Designing a minibinder for an Alteromonadales inclusion body protein

How can a small protein grip a surface that mixes strand edges, aromatic rings and charged loops? This site on an inclusion body protein from Alteromonadales poses that problem: backbone groups need hydrogen-bond partners, while nearby nonpolar side chains need cover from water. All complexes here are computer models, and the binding outcomes are predicted from them rather than measured.

Target: MSYSVNSEEWHTNNKPDNSNTFQGSSGEFGAMIFMTTDSQKMLDNWEAPTPGYHILPSENVEKGQPIEALVLFSGCSANADGNCIAEVDYQILKPDGSIYAEYKNTELWKNKPALPKGQLGLAIDRVGLIAEDNNPIGVYKVTCVVKDLVSNNKFFIYSSFKVNEANKQINKDT

Starting binder, 76 residues: MKLLKAKAKREIDDDGEIYYIVEATFEDEDGEEIEEEYEVYGVNVNGRMLQSRIEDEDGDVWVLAFRKNDDEFELI

Backbone model:
Amino acid sequence: MSYSVNSEEWHTNNKPDNSNTFQGSSGEFGAMIFMTTDSQKMLDNWEAPTPGYHILPSENVEKGQPIEALVLFSGCSANADGNCIAEVDYQILKPDGSIYAEYKNTELWKNKPALPKGQLGLAIDRVGLIAEDNNPIGVYKVTCVVKDLVSNNKFFIYSSFKVNEANKQINKDT
Amino acid sequence: MKLLKAKAKREIDDDGEIYYIVEATFEDEDGEEIEEEYEVYGVNVNGRMLQSRIEDEDGDVWVLAFRKNDDEFELI
Repeated sequence: MSYSVNSEEWHTNNKPDNSNTFQGSSGEFGAMIFMTTDSQKMLDNWEAPTPGYHILPSENVEKGQPIEALVLFSGCSANADGNCIAEVDYQILKPDGSIYAEYKNTELWKNKPALPKGQLGLAIDRVGLIAEDNNPIGVYKVTCVVKDLVSNNKFFIYSSFKVNEANKQINKDT
Repeated sequence: MKLLKAKAKREIDDDGEIYYIVEATFEDEDGEEIEEEYEVYGVNVNGRMLQSRIEDEDGDVWVLAFRKNDDEFELI
């Protein structure tokens, strides 16, 4: 099997174990997923006037606390009006492999001006959960289909997070 | 830490695999500049752009986007 790299098309460098699944691409369209327990701080960081994007990832959350998926993207195609039409489908599996939730056709970047090439955007819709008493402890798996409806490029990205038992409730409030 | 600037350069390791050296300059809480170097694999890359993530000394994760300019990748 062989192929040549197109200067306009993204690719992810291969690794021997082939385990780099939190990011993906198809054509010029690329995306990454991170889980976070502090979405507001991440949004504040996103708006900060400093270089780089300071991400607050967490793969662990205590029962009763929120965790959200953040999808960063680049390279959505402009339609005739100069806008992207891009979406994300999410599937979240419980530790036993059954479906916790599915969210289809969420907004990545829809009817908004296409970003300059190489610039990162943050998905408009964010998906999360709060694991309650009837939700099991353990590793939840997140699968996303990232879709550019203008170019018909799409691809999968994956993440996971572990729901842990809440610690003893003696937390100081200061 | 606060990121001040970064650049990246394409390299080939002893096994012939492509990786990138990311040089980042941070400012610590005392206002002193700290330069760090990261060897990164598994990046999104094309002939003009590179997207990389790094983890600084405090364990904080940064996502960096670079544009190719001549022989180097410069932070966008």

Each step alters the running best, initially the starting binder, and is compared with it. Replaced residues are the binder's, and their contact partners are the target's.

1. What follows from glycine 42 to aspartate with valine 63 to alanine? Gly42, in a loop, hydrogen-bonds to Gln23. Val63, on strand 6, pairs backbones with Tyr53 and touches Met32, Phe34, Ile55 and Leu72. Prediction: The effect is positive, and both replacements carry forward. Asp42 keeps the bond and adds Phe22, while Ala63 retains only Tyr53 and Ile55. Less bulk may help the binder settle, though this step cannot apportion credit.

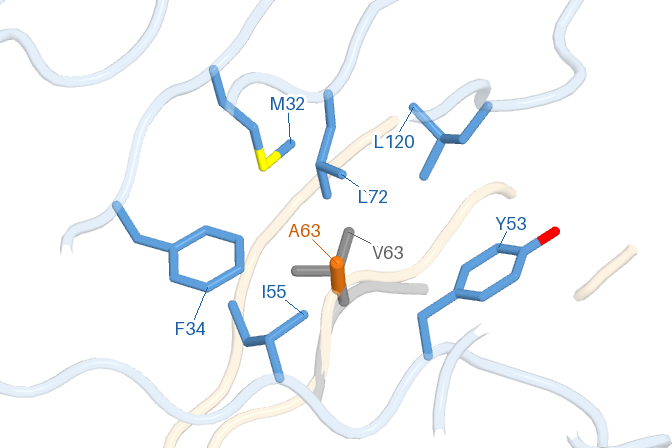
Valine 63 (gray) to alanine (orange), with target residues including Met32, Phe34 and Ile55 in blue. Only one of the repeated predictions is pictured each time, with dashes for its possible hydrogen bonds; the discussion ignores those that don't recur across predictions.

2. How does valine 45 to tyrosine fare with glutamine 51 to alanine? Val45, on strand 4, pairs backbones with His11. Gln51, on strand 5, touches Trp10 and Leu120 and hydrogen-bonds to Ser74 and Gly118. Prediction: The effect is strongly negative. No reliable binding arrangement emerges, perhaps because tyrosine crowds the strand pairing or alanine forfeits glutamine's bonds.

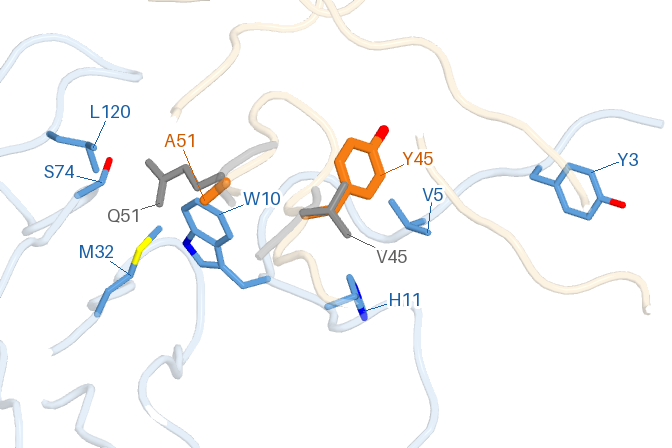
Glutamine 51 to alanine and valine 45 to tyrosine, with target Trp10, His11 and Ser74.

3. What about leucine 3 to proline with asparagine 44 to leucine? Leu3, on strand 1, grazes Pro51 and Gly52. Asn44, on strand 4, meets Trp10 and hydrogen-bonds to Thr12 and Gly24. Prediction: A negative effect follows. Pro3 stays peripheral, while Leu44 touches Trp10 and Gly30 without those bonds. Lost polar pairing or a proline-strained strand could be responsible.

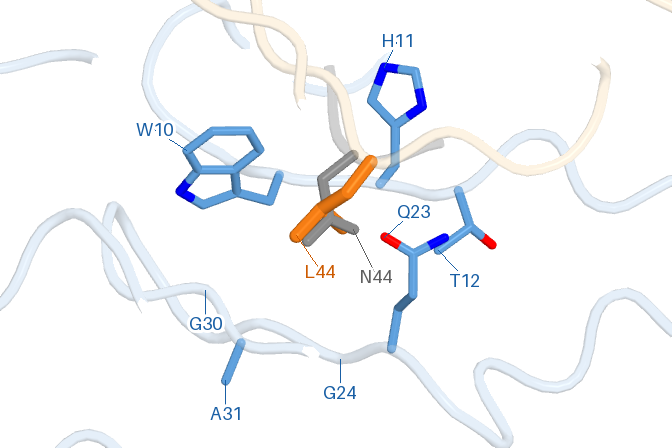
Asparagine 44 to leucine, with target Trp10, Thr12 and Gly24.

4. What does methionine 49 to phenylalanine do? Met49, on strand 5, lies against Trp10, Lys117 and Gly118. Prediction: The effect is strongly positive, and Phe49 joins the running best. Its partners are unchanged, so a flat, rigid ring probably fits them better than a flexible chain. Binder Arg48 also loses its close approach to the like-charged target Lys117.

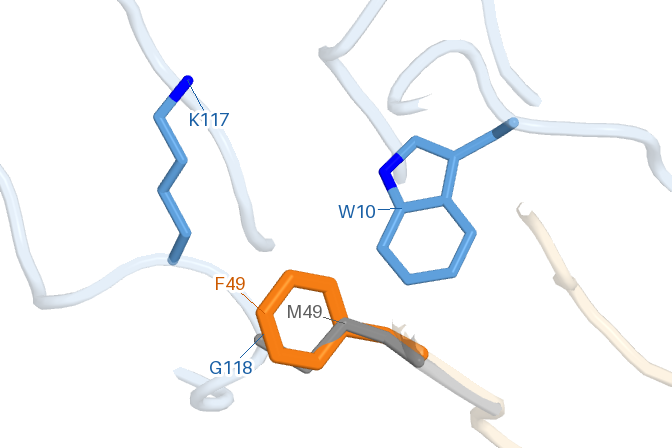
Methionine 49 to phenylalanine, with target Trp10, Lys117 and Gly118.

5. What comes of glutamate 17 to asparagine? Glu17, on strand 2, has no lasting target contact. Prediction: The effect is about neutral, so Glu17 stays. Asn17 reaches Pro16, a contact that apparently adds little.

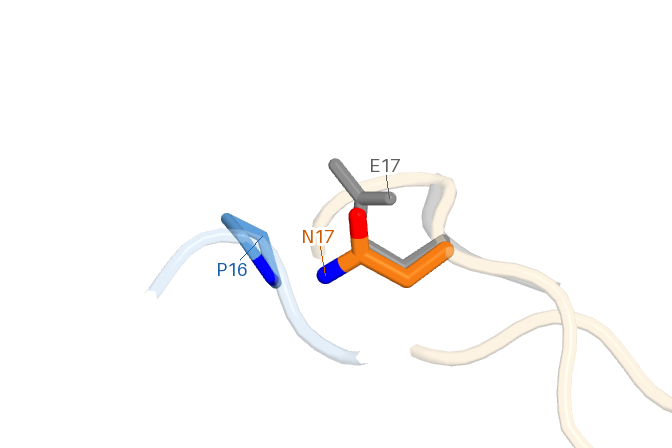
Glutamate 17 to asparagine, with target Pro16.

6. How does aspartate 14 to glutamate fare? Asp14 sits in a loop without a consistent target partner. Prediction: The effect is essentially neutral, and Asp14 stays. Glu14 finds no partner either, so lengthening this acid seems immaterial.

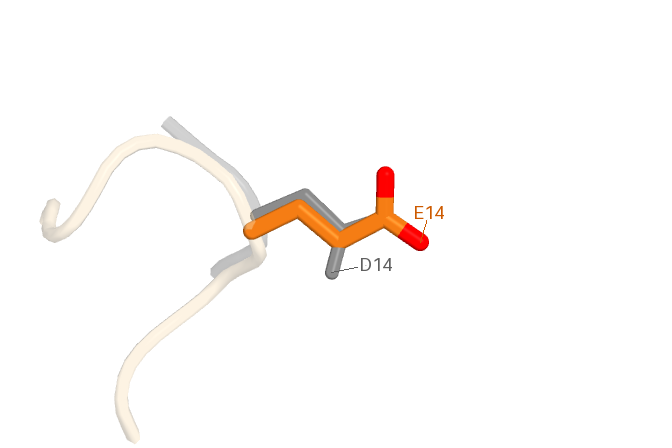
Aspartate 14 to glutamate, with no target residue near enough to draw.

7. What follows from tyrosine 41 to histidine with aspartate 42 to threonine? In this loop, Tyr41 touches Lys15 and Pro16, and its backbone bonds to Asn13. Asp42 hydrogen-bonds to Lys15 and meets Asn20 and Phe22. Prediction: The pair has a negative effect. His41 only brushes Asn13, and Thr42 keeps just Phe22. Either replacement may loosen the loop's hold.

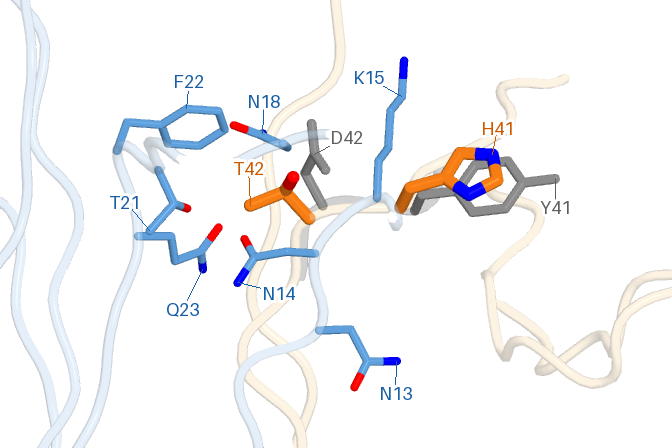
Tyrosine 41 to histidine and aspartate 42 to threonine, with target Asn13, Lys15 and Phe22.

8. What about phenylalanine 49 to leucine with alanine 63 to valine? Phe49 rests against Trp10, Lys117 and Gly118, while Ala63 pairs with Tyr53 and touches Ile55. Prediction: The effect is large and negative. Leu49 keeps the same partners, and Val63 trades Ile55 for Met32, Phe34 and Leu72. Binder Tyr41 loses Asn13 and Lys15, suggesting a poorer fit beyond the replaced positions.

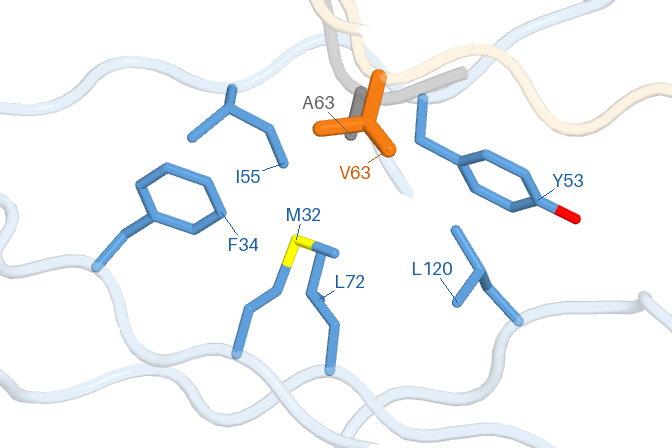
Alanine 63 to valine, with target Met32, Phe34 and Leu72.

9. What comes of aspartate 42 to serine with aspartate 60 to asparagine? Asp42 contacts Lys15, Asn20 and Phe22. Asp60, on strand 6, touches and hydrogen-bonds to His54. Prediction: The effect is roughly neutral, and neither is kept. Ser42 retains Phe22 and bonds through its backbone to Gln23, while Asn60 preserves the His54 contacts. Neither negative charge appears essential.

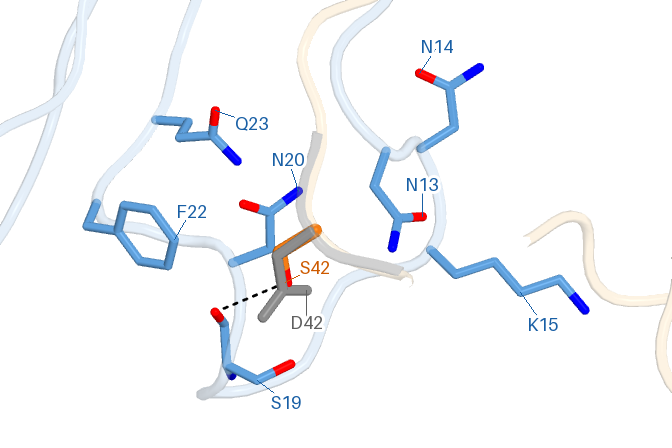
Aspartate 42 to serine, with target Lys15, Phe22 and Gln23.

10. What does tryptophan 62 to threonine do? Trp62, on strand 6, lies against Tyr53 and His54. Prediction: A strongly negative effect results. Thr62 touches Pro57 instead, and binder Ala63 loses Ile55. A small polar side chain probably cannot cover the aromatic pair as tryptophan does.

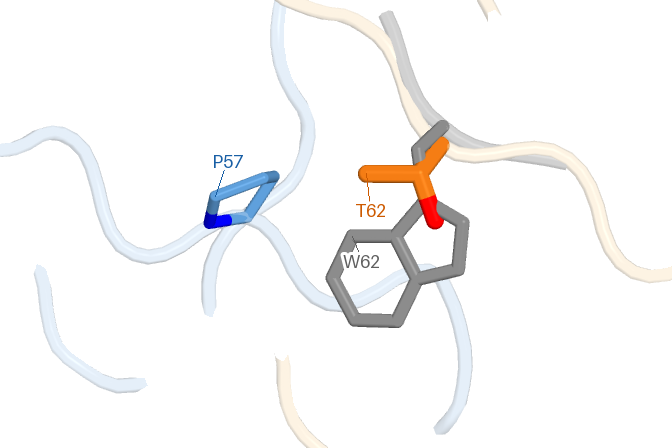
Tryptophan 62 to threonine near target Pro57, with the old binder laid onto the new pose.

11. How does alanine 63 to valine fare alone? Ala63 pairs with Tyr53 and touches Ile55. Prediction: The effect is negative. Val63 adds Met32, Phe34 and Leu72, yet binder Ile18 and Tyr41 lose their backbone bonds to Asn13. Extra bulk here may unseat contacts elsewhere. The larger loss in step 8 suggests that Leu49 carries its own cost.

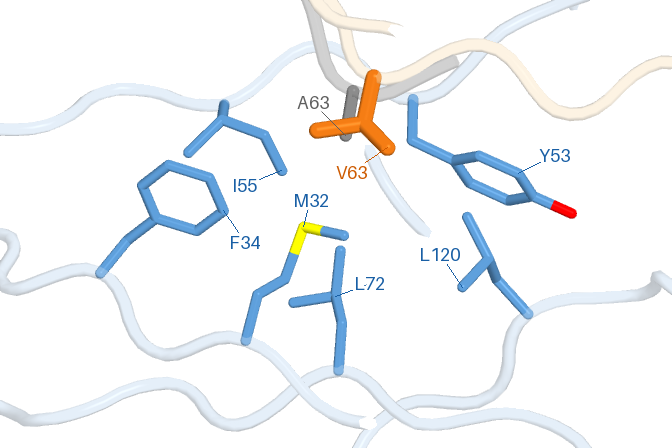
Alanine 63 to valine, with target Phe34, Tyr53 and Ile55.

12. What follows from valine 43 to methionine with alanine 63 to tyrosine? The backbone of Val43, on strand 4, bonds to Asn13 and Gln23, while Ala63 contacts Tyr53 and Ile55. Prediction: The effect is strongly negative. The model finds no dependable placement for the binder. Crowding by tyrosine would fit step 11, but methionine may contribute.

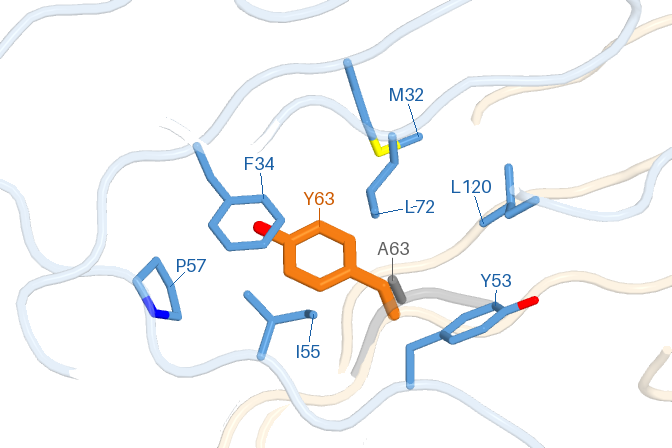
Alanine 63 to tyrosine, with target Met32, Phe34 and Ile55.

13. What about asparagine 46 to methionine with arginine 53 to phenylalanine? Loop residue Asn46 lies along Ser7 through Trp10 and bonds to the Glu8 backbone. Arg53, on strand 5, touches Phe22 and Met32. Prediction: Together they have a large negative effect. The binder's placement is too uncertain for contacts to explain why.

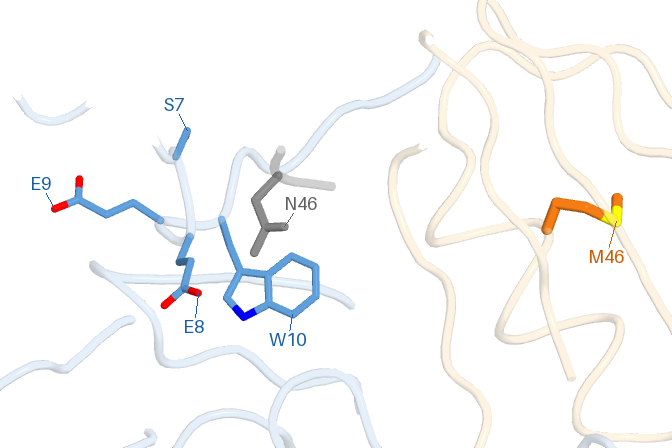
Asparagine 46 to methionine near target Ser7 through Trp10, with the variant laid onto the earlier pose.

14. What comes of valine 43 to isoleucine with leucine 50 to histidine? Val43 bonds to Asn13 and Gln23, while Leu50, on strand 5, skims Trp10. Prediction: The effect is strongly negative. The binder shifts, and neither new residue holds a lasting contact. Either replacement might disturb how these strands sit.

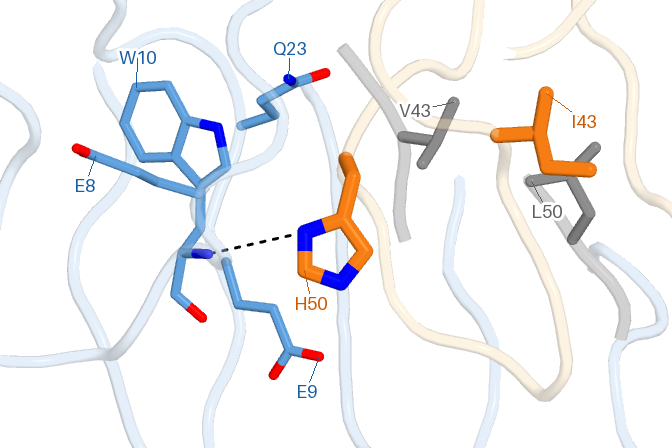
Valine 43 to isoleucine and leucine 50 to histidine, with target Trp10 and Gln23 and the old binder laid onto the new pose.

15. How does valine 45 to leucine fare with arginine 48 to lysine? Val45 pairs with and leans against His11, while loop residue Arg48 forms a salt bridge with Glu8. Prediction: A large negative effect follows. Leu45 keeps only the backbone pairing, and Lys48 merely grazes Ser7. Preserving nonpolar character and charge seems insufficient when shape changes, though the two effects are not separated.

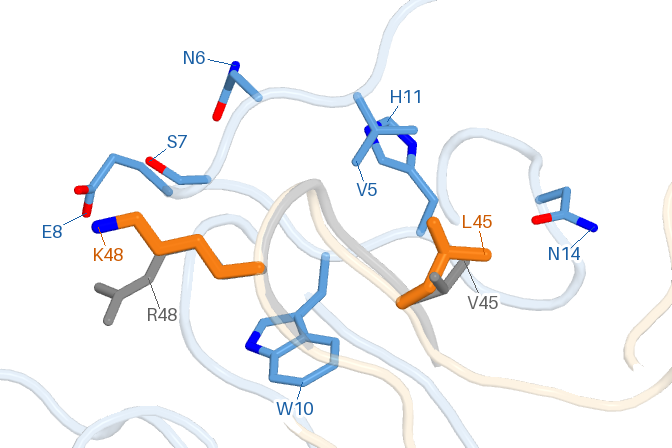
Valine 45 to leucine and arginine 48 to lysine, with target Ser7, Glu8 and His11.

The overall best comes from step 4 and carries Asp42, Phe49 and Ala63. Against the start, their combined predicted effect is strongly positive, and the interface is modelled with confidence.

Final binder: MKLLKAKAKREIDDDGEIYYIVEATFEDEDGEEIEEEYEVYDVNVNGRFLQSRIEDEDGDVWALAFRKNDDEFELI

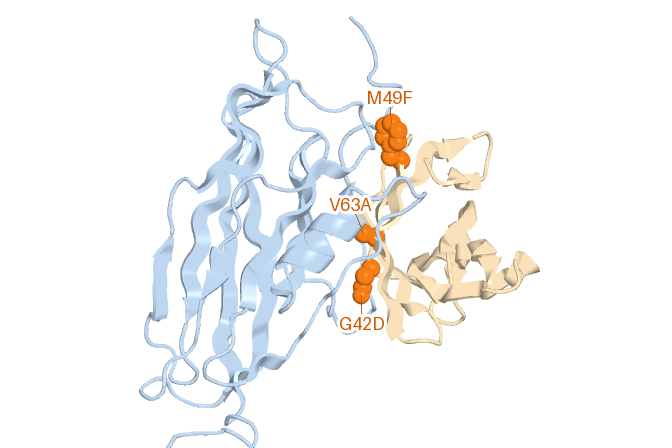
The final complex, with the target pale blue, the binder pale orange and side chains that differ from the start as orange spheres.

The predictions favor a binder that pairs backbones along both of its contacting edges: Val43 and Val45 with target Asn13 and His11, and Val61 and Ala63 with target Ile55 and Tyr53. Single replacements support an aromatic ring at binder position 49 beside target Trp10, a broad ring at 62 against target Tyr53 and His54, and a small side chain at 63.

Less directly, paired replacements favor keeping the binder's aromatic Tyr41, compact Val43 and Val45, hydrogen-bonding Asn44, Asn46 and Gln51, and salt-bridging Arg48. The predictions argue against enlarging position 63, shrinking the rings, or exchanging those polar groups for nonpolar ones, since contacts gained locally can come at the expense of fit elsewhere.